# Design review: a nanobody against a YlxP-like protein

The target is a YlxP-like protein, possibly a single domain of it, and the binder is a 112-residue nanobody.

Target sequence: MFIGIARFTLFLNDQPHSLKEKRSIVTKVREALKNRMQVSAAEVGLQDAWQRAAIGVACVSSDKKVAEKMLDEARRLVESFPQVEITEEERDVDAW

Starting nanobody: EVQLVESGGGLVQAGGSLRLSCVASGISLGGHANAWYRQPPGNERDWVATITEVSTFYADSVKGRFTVSRDNAKNTLYLQMNSLEPEDTATYYCWDSKARIWGQGTLVTVSS

Co-folded model of the target and the binder:
Amino acid sequence: MFIGIARFTLFLNDQPHSLKEKRSIVTKVREALKNRMQVSAAEVGLQDAWQRAAIGVACVSSDKKVAEKMLDEARRLVESFPQVEITEEERDVDAW
Amino acid sequence: EVQLVESGGGLVQAGGSLRLSCVASGISLGGHANAWYRQPPGNERDWVATITEVSTFYADSVKGRFTVSRDNAKNTLYLQMNSLEPEDTATYYCWDSKARIWGQGTLVTVSS
Repeated sequence: MFIGIARFTLFLNDQPHSLKEKRSIVTKVREALKNRMQVSAAEVGLQDAWQRAAIGVACVSSDKKVAEKMLDEARRLVESFPQVEITEEERDVDAW
Repeated sequence: EVQLVESGGGLVQAGGSLRLSCVASGISLGGHANAWYRQPPGNERDWVATITEVSTFYADSVKGRFTVSRDNAKNTLYLQMNSLEPEDTATYYCWDSKARIWGQGTLVTVSS
């Protein structure tokens, strides 16, 4: 089986006025990933930064190309949120 | 001169339907994500739907009633809105993720 993992580092374009506004934007992205994709998703870093966040995703598949496509689609879904911009992506798809 | 131009908004009775269009010029819509957003009067812009090359995604409040689609030959993004409710009243905007631009918006008013 193959395990796909990715970490998206986000910049919040729309200058949140508070950590509460930042958390609302990050929560919307995380919940979209969890509820609309077949992936596990969590905030994994930069919790104290006002304009940055890190979201991790994980998926499993019997096919390496399917796992890679799932990570690609996760990136596309994140990109459809204008309030965030992906500044860095780290990914790995390994046999396990 | 990259532009997105929405059209098809108007006044519609509750339970009715509308089809919105977003025509792109200066960019091609295919190969990346496009989205519809809406801004109710006095509120922030809220996500409605996203389309990629492989998938479509919907906000819970519109799932089952709205359908997003894309016609690459016409370079046009669509939003079919059925079973409209007064809370669907908003200015609807299209978004292109590659160029990171908005259209000008089209107003939809749903009367009870």

The site centres on a target helix bearing K69, E73, R76, L77, E79 and S80. It continues through the loop at F81 and P82 into a strand at V84, E85 and I86, with R36, M37 and N13 nearby. Numbering is sequential along each chain, not by antibody convention.

All structures and binding effects here are model predictions, so experiments could tell a different story. Each step mutates the baseline, the best design so far.

## CDR2 and CDR3 across the site

Step 1 combines Y58K and S97Y. The binder's Y58 hydrogen-bonds through its backbone to target R36, and S97 rests against target E79. The pair is predicted to weaken binding sharply. No reliable pose emerges, leaving the cause unknown, and the starting design remains the baseline.

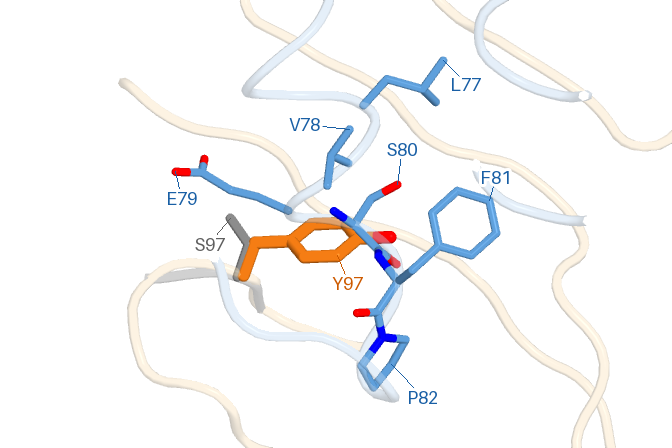
S97Y overlaid on the baseline pose near target E79, S80 and P82, with the old side chain gray, the new one orange and target residues blue. The close-ups each come from a single predicted structure, whose polar contacts are dashed; the text goes by what most predictions agree on, which may be fewer bonds.

Step 2 makes T50N, S55T, F57W and S97I. On the target, T50 hydrogen-bonds to S80, S55 grazes E73, F57 lies against R36, M37 and L77, and S97 meets E79. The variant is expected to be a much weaker binder and cannot be placed with confidence. Tryptophan may be too large for the phenylalanine's seat, though any of the four could be responsible.

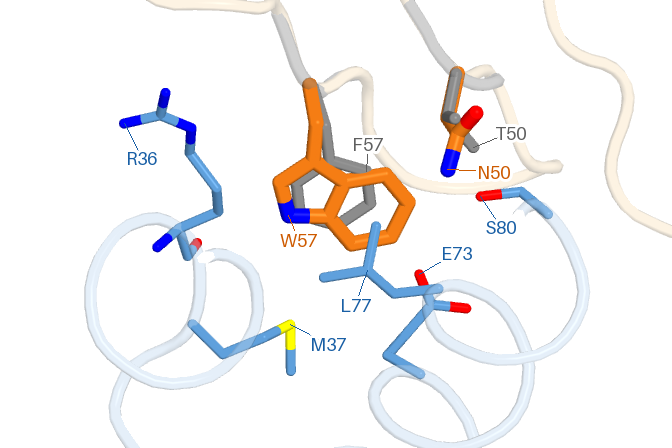
F57W and T50N overlaid on the baseline pose, with target R36, M37, L77 and S80.

Step 3 brings T52N, S55K, F57Q and R100H. T52 hydrogen-bonds to target E73 and touches R76, while S55 and F57 sit as before. R100 hydrogen-bonds to the target backbone at P82 and V84 and leans on E85. These mutations are expected to hurt badly, and the pose is uncertain. Glutamine offers less nonpolar surface and histidine less reach, which could loosen both flanks.

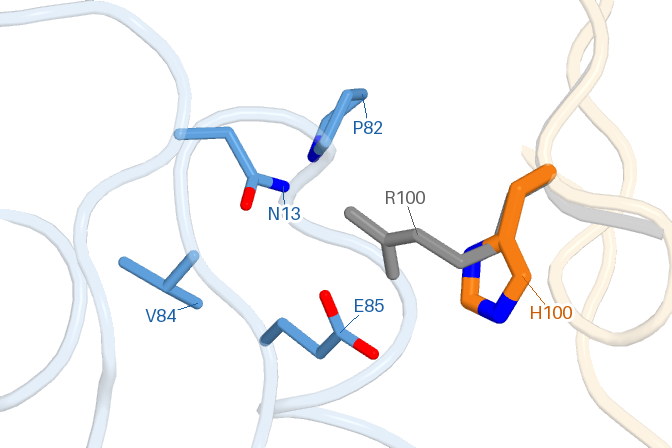
R100H overlaid on the baseline pose, with target N13, P82, V84 and E85.

Step 4 tries H32G, A35L, Y58W and S97Y. H32 and A35 only brush target R76 and S80, respectively; Y58 and S97 contact R36 and E79. Binding is predicted to be severely impaired. With no dependable complex to inspect, crowding by leucine near S80 is only a guess.

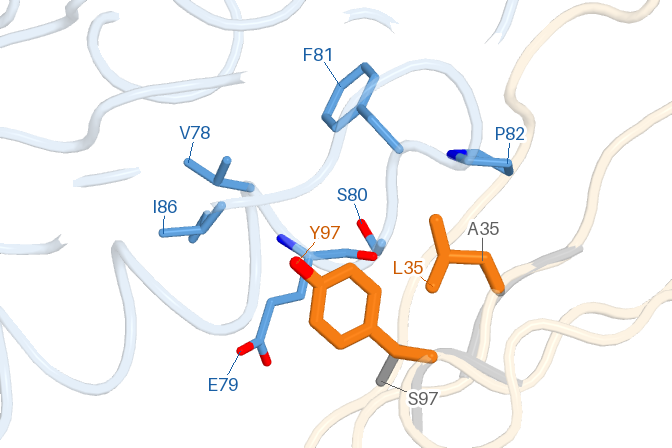
S97Y and A35L overlaid on the baseline pose, with target E79, S80, P82 and I86.

In step 5, V54I lengthens a side chain lying against target E73, and S97Y enlarges the one against E79. The result is expected to bind far more weakly. It has no convincing pose, so contacts cannot explain the loss.

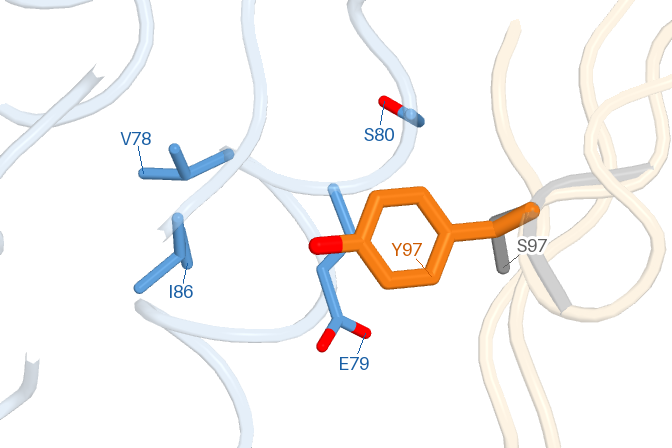
S97Y overlaid on the baseline pose, with target V78, E79, S80 and I86.

## Around target R76 and the P82 edge

Step 6 consists of G31D, Y58T, A59F and R100K. G31 skims target R76, Y58 bonds to R36, A59 just reaches R36, and R100 holds the backbone at P82 and V84. The set is predicted to weaken binding and is dropped.

D31 still only skims R76, T58 keeps the backbone bond, and F59 has no lasting contact. K100 loses the hydrogen bonds and merely grazes E85. The binder's E53 gains a salt bridge to R76 but also approaches the like-charged E73. A likely cost is at position 100, since lysine's amine cannot donate hydrogen bonds across as wide a span as arginine's guanidinium.

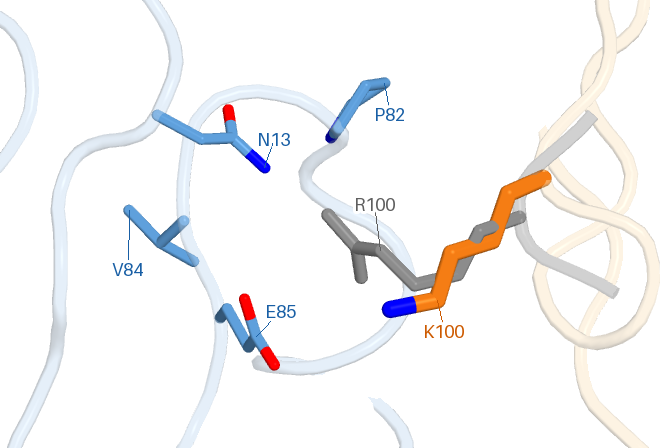
R100K beside target N13, P82, V84 and E85.

Step 7 pairs G31D, at the glycine skimming target R76, with V54I, at the valine against E73. Together they are predicted to improve binding, and this design becomes the baseline.

D31 now makes a backbone hydrogen bond to R76, I54 stays against E73, and the binder's E53 packs and forms a salt bridge with R76. Surrounding that arginine with acidic residues plausibly helps. Neither mutation earns the credit alone, and each has already appeared in a losing combination.

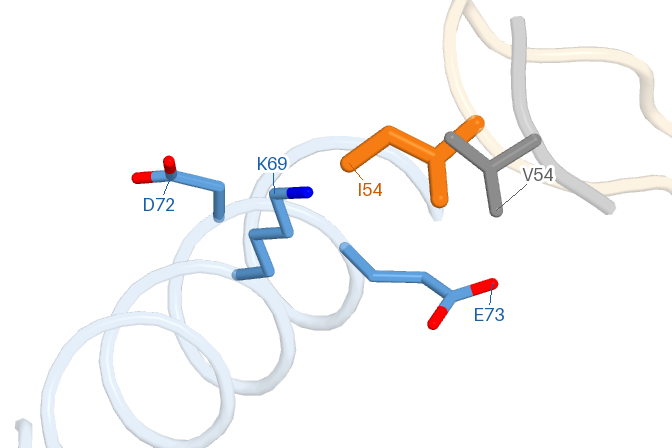
V54I beside target K69, D72 and E73.

Step 8 makes D31L, T52M, E53Y and S97M. The first three positions all contact target R76, by backbone bond, packing and salt bridge, and S97 touches E79. The variant is expected to be a far weaker binder, with no trustworthy pose. Removing both acids beside R76 is a plausible cause, as is the added bulk.

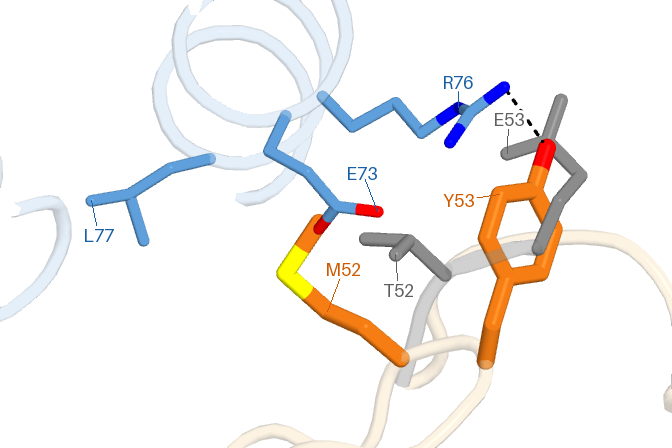
T52M and E53Y beside target E73, R76 and L77.

Step 9 applies T50S, W95Y, S97I and R100N. On the target, T50 bonds to S80, W95 covers S80 and P82, S97 meets E79, and R100 grips the P82 and V84 backbone. A steep drop in binding is predicted, and placement is unreliable. Three side chains shrink, which may leave this end of the helix poorly covered.

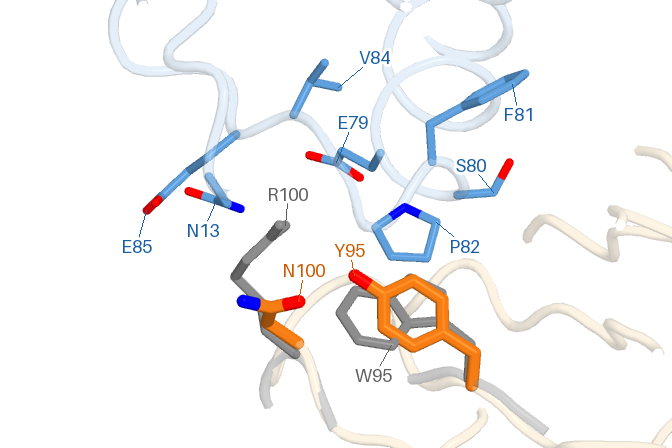
R100N and W95Y overlaid on the baseline pose, with target S80, P82, V84 and E85.

Step 10 changes F57L, on the patch formed by target R36, M37 and L77, and R100G, at the bonds to P82 and V84. This is expected to hurt greatly, and no firm pose is found. Glycine cannot supply arginine's side-chain bonds, and leucine may fill the patch less well than a flat ring.

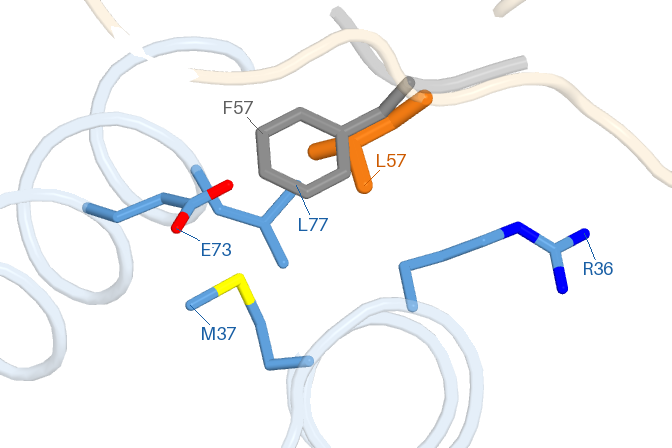
F57L beside target R36, M37, E73 and L77.

## The helix end at target E79 and S80

Step 11 combines S28T, A35V, Y58K and S97Y. S28 has no stable target contact, A35 brushes S80, Y58 now only grazes R36, and S97 rests on E79. The combination is predicted to strengthen binding and is carried forward as the baseline.

V35 packs against S80, which W95 no longer covers. Y97 lies along target E79 and E85 and hydrogen-bonds to the I86 backbone. K58 makes a backbone bond to R36, while T28 stays uninvolved. The binder's H32 and the backbone of A33 also gain hydrogen bonds to E79.

Tyrosine seems suited to this spot because its ring can lie on the glutamates' carbon chains while its hydroxyl reaches the strand. Yet S97Y is in the losing steps 1, 4 and 5, and Y58K is in step 1. Their value probably depends on the accompanying mutations, perhaps A35V or G31D, though no variant isolates which.

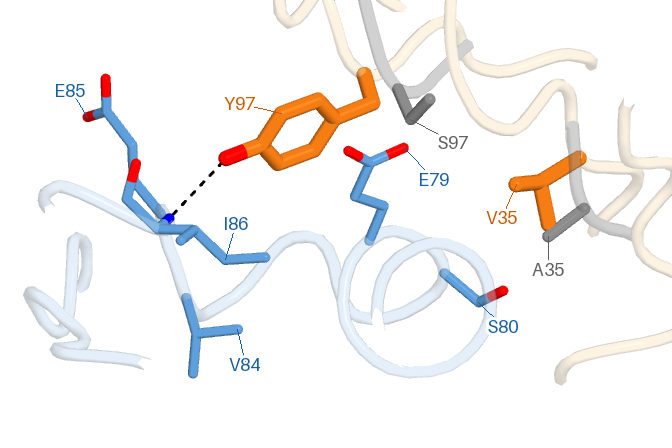
S97Y and A35V beside target E79, S80, V84, E85 and I86.

Step 12 introduces D31E, V35T, F57P and R100Y. The old residues contact target R76, S80, the R36/M37/L77 patch and the P82/V84 backbone, respectively. Binding is predicted to suffer heavily, and the complex is too uncertain to read. Proline could distort CDR2 as well as uncover the patch, and tyrosine is a poor mimic of arginine.

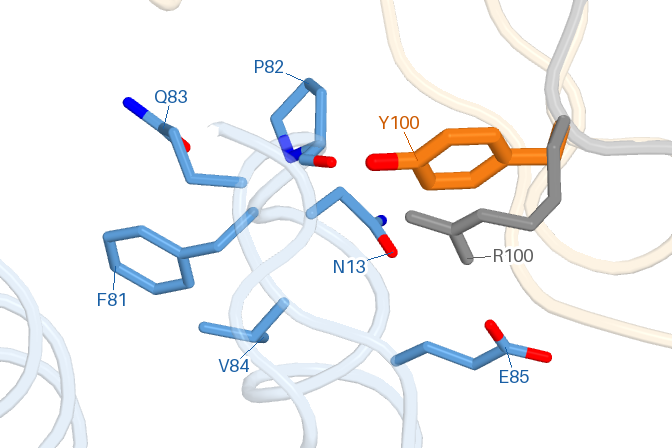
R100Y overlaid on the baseline pose, with target N13, P82, V84 and E85.

Step 13 makes H32Q, A33N, V35S and I54Q. H32 and A33 bond to target E79, with A33 also against R76; V35 meets S80, and I54 now spans K69 and E73. The design is expected to be much weaker and lacks a credible pose. Three nonpolar side chains turn polar, and burying them without hydrogen-bond partners would be costly.

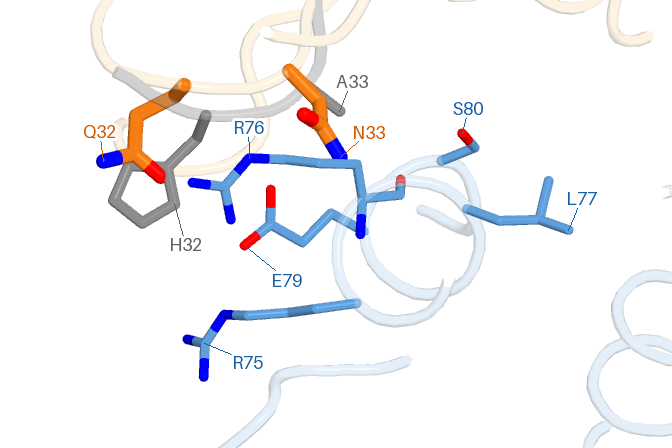
A33N and H32Q overlaid on the baseline pose, with target R76, E79 and S80.

Step 14 pairs H32Y with T50I, replacing residues that hydrogen-bond to target E79 and S80, respectively. These two are predicted to impair binding severely, with no secure placement. Isoleucine lacks threonine's hydroxyl, and tyrosine would put its donor farther out than histidine does, so both bonds may be lost.

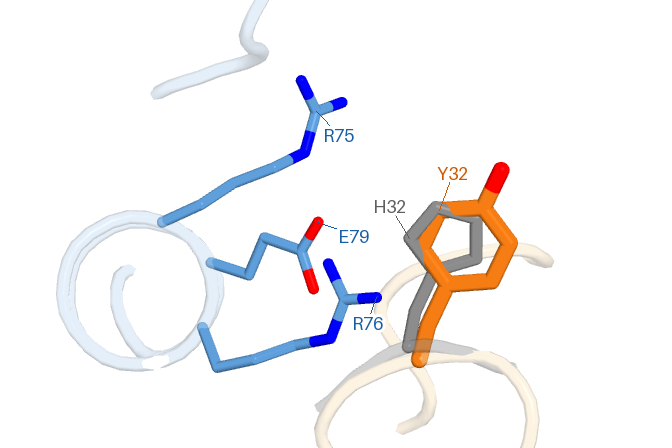
H32Y overlaid on the baseline pose, with target R75, R76 and E79.

## The E73 side and the flanks

Step 15 tries T50R, I54M, F57L and Y97E. On the target, T50 bonds to S80, I54 meets K69 and E73, F57 covers the L77 patch, and Y97 reaches E79, E85 and I86. A large loss of binding is expected, and the pose is unresolved. Glutamate would probably be repelled by E79 and E85, and arginine may not fit beside S80.

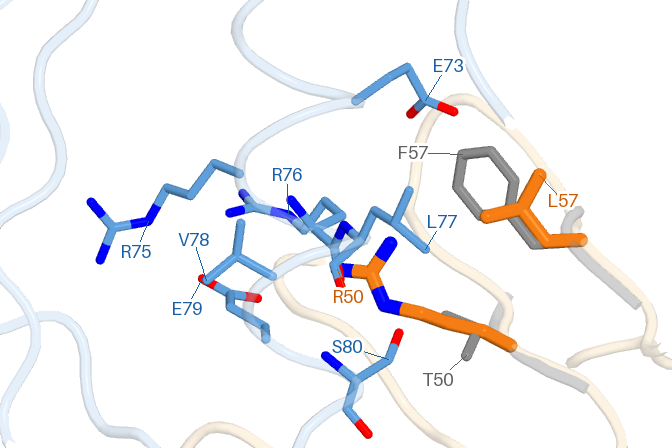
F57L and T50R overlaid on the baseline pose, with target E73, R76, L77 and S80.

Step 16 combines A33L and E53D. A33 packs against target R76 and E79 and bonds to E79 through its backbone. E53 packs and pairs with R76, close to E73. The variant is expected to be a weaker binder and is not kept.

L33 retains the packing but loses the bond, and D53 keeps only the salt bridge. D31 loses its bond to R76, and T52 lets go of E73. New contacts from the binder's H32, E44 and W47 to target R76, K28 and L77, respectively, apparently do not compensate. The rearrangement suggests that the larger leucine or the shorter acid shifts the nanobody on the helix.

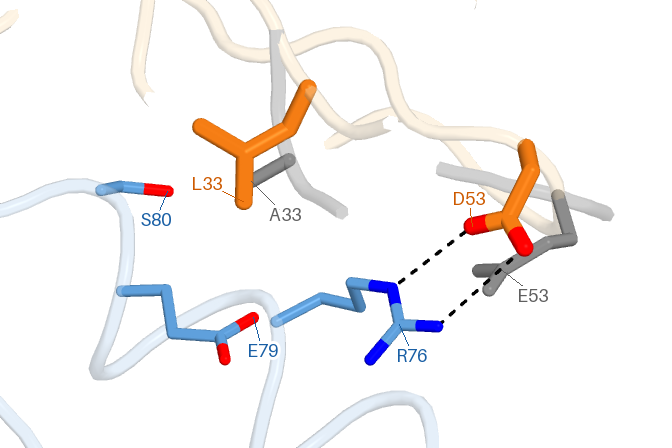
A33L and E53D beside target R76, E79 and S80.

Step 17 makes S55K and R100V. S55 hydrogen-bonds to target E73 in this baseline, and R100 holds P82, V84 and E85. The pair is predicted to weaken binding markedly.

K55 packs against E73 without forming a salt bridge, T52 loses its hold on E73, and V100 makes no sustained contact. Losing hydrogen bonds at both ends of the interface likely explains the drop. An opposite charge nearby does not guarantee a useful ion pair.

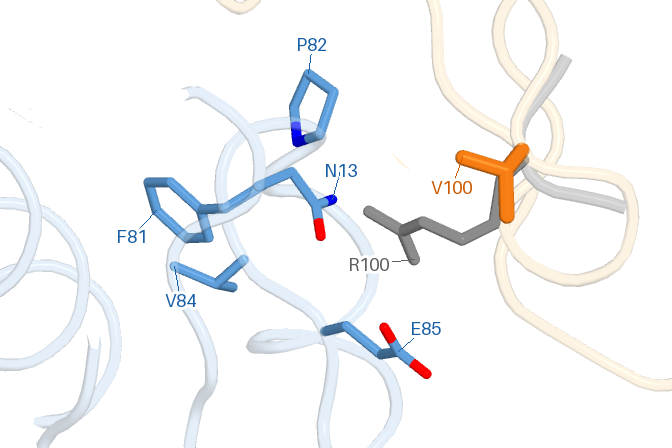
R100V beside target N13, P82, V84 and E85.

Step 18 applies A33L, I54F, F57L and Y97L. On the target, A33 contacts R76 and E79, I54 meets K69 and E73, F57 covers the L77 patch, and Y97 bonds to I86. The set is expected to hurt considerably and yields no reliable pose. Leucine at 97 cannot make tyrosine's hydroxyl bond, and the other swaps may disturb the fit.

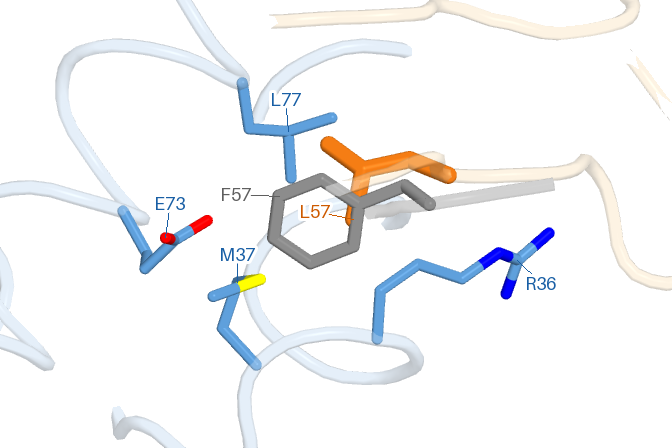
F57L beside target R36, M37, E73 and L77.

## What the target favors

The best design comes from step 11 and carries S28T, G31D, A35V, V54I, Y58K and S97Y. It is predicted to bind far better than the start, with moderate confidence in the modelled interface.

Final nanobody: EVQLVESGGGLVQAGGSLRLSCVASGITLGDHANVWYRQPPGNERDWVATITEISTFKADSVKGRFTVSRDNAKNTLYLQMNSLEPEDTATYYCWDYKARIWGQGTLVTVSS

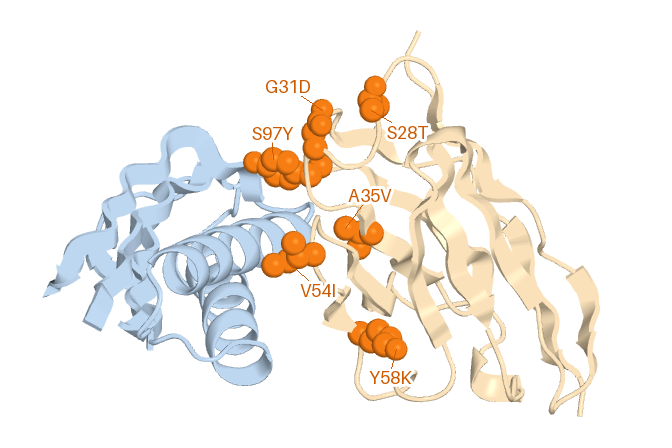
The final complex, with the target pale blue, the binder pale orange and the mutated side chains as orange spheres.

Because mutations always come in groups, these preferences are inferences. Along the helix, the predictions favor acidic binder residues D31 and E53 around target R76, the hydroxyls of T52 and S55 at E73, and nonpolar I54 against K69 and E73. Target E79 and S80 suit a close fit from H32, small A33, compact V35 and the hydroxyl of T50.

On one flank, the predictions favor F57 on target R36, M37 and L77, with D60 pairing with R36. Position 58 bonds through its backbone and does so with several side chains. On the other flank, Y37, W95 and W102 cover target P82, and R100 bonds to the P82 and V84 backbone. Y97 extends the interface to I86, but appears useful only with the other retained mutations.

Every variant that replaces T50, F57 or R100 is predicted to bind worse, so these are best preserved. The predictions also argue against stripping the acids around R76, enlarging A33, making the small nonpolar contacts polar, or placing an acid between target E79 and E85.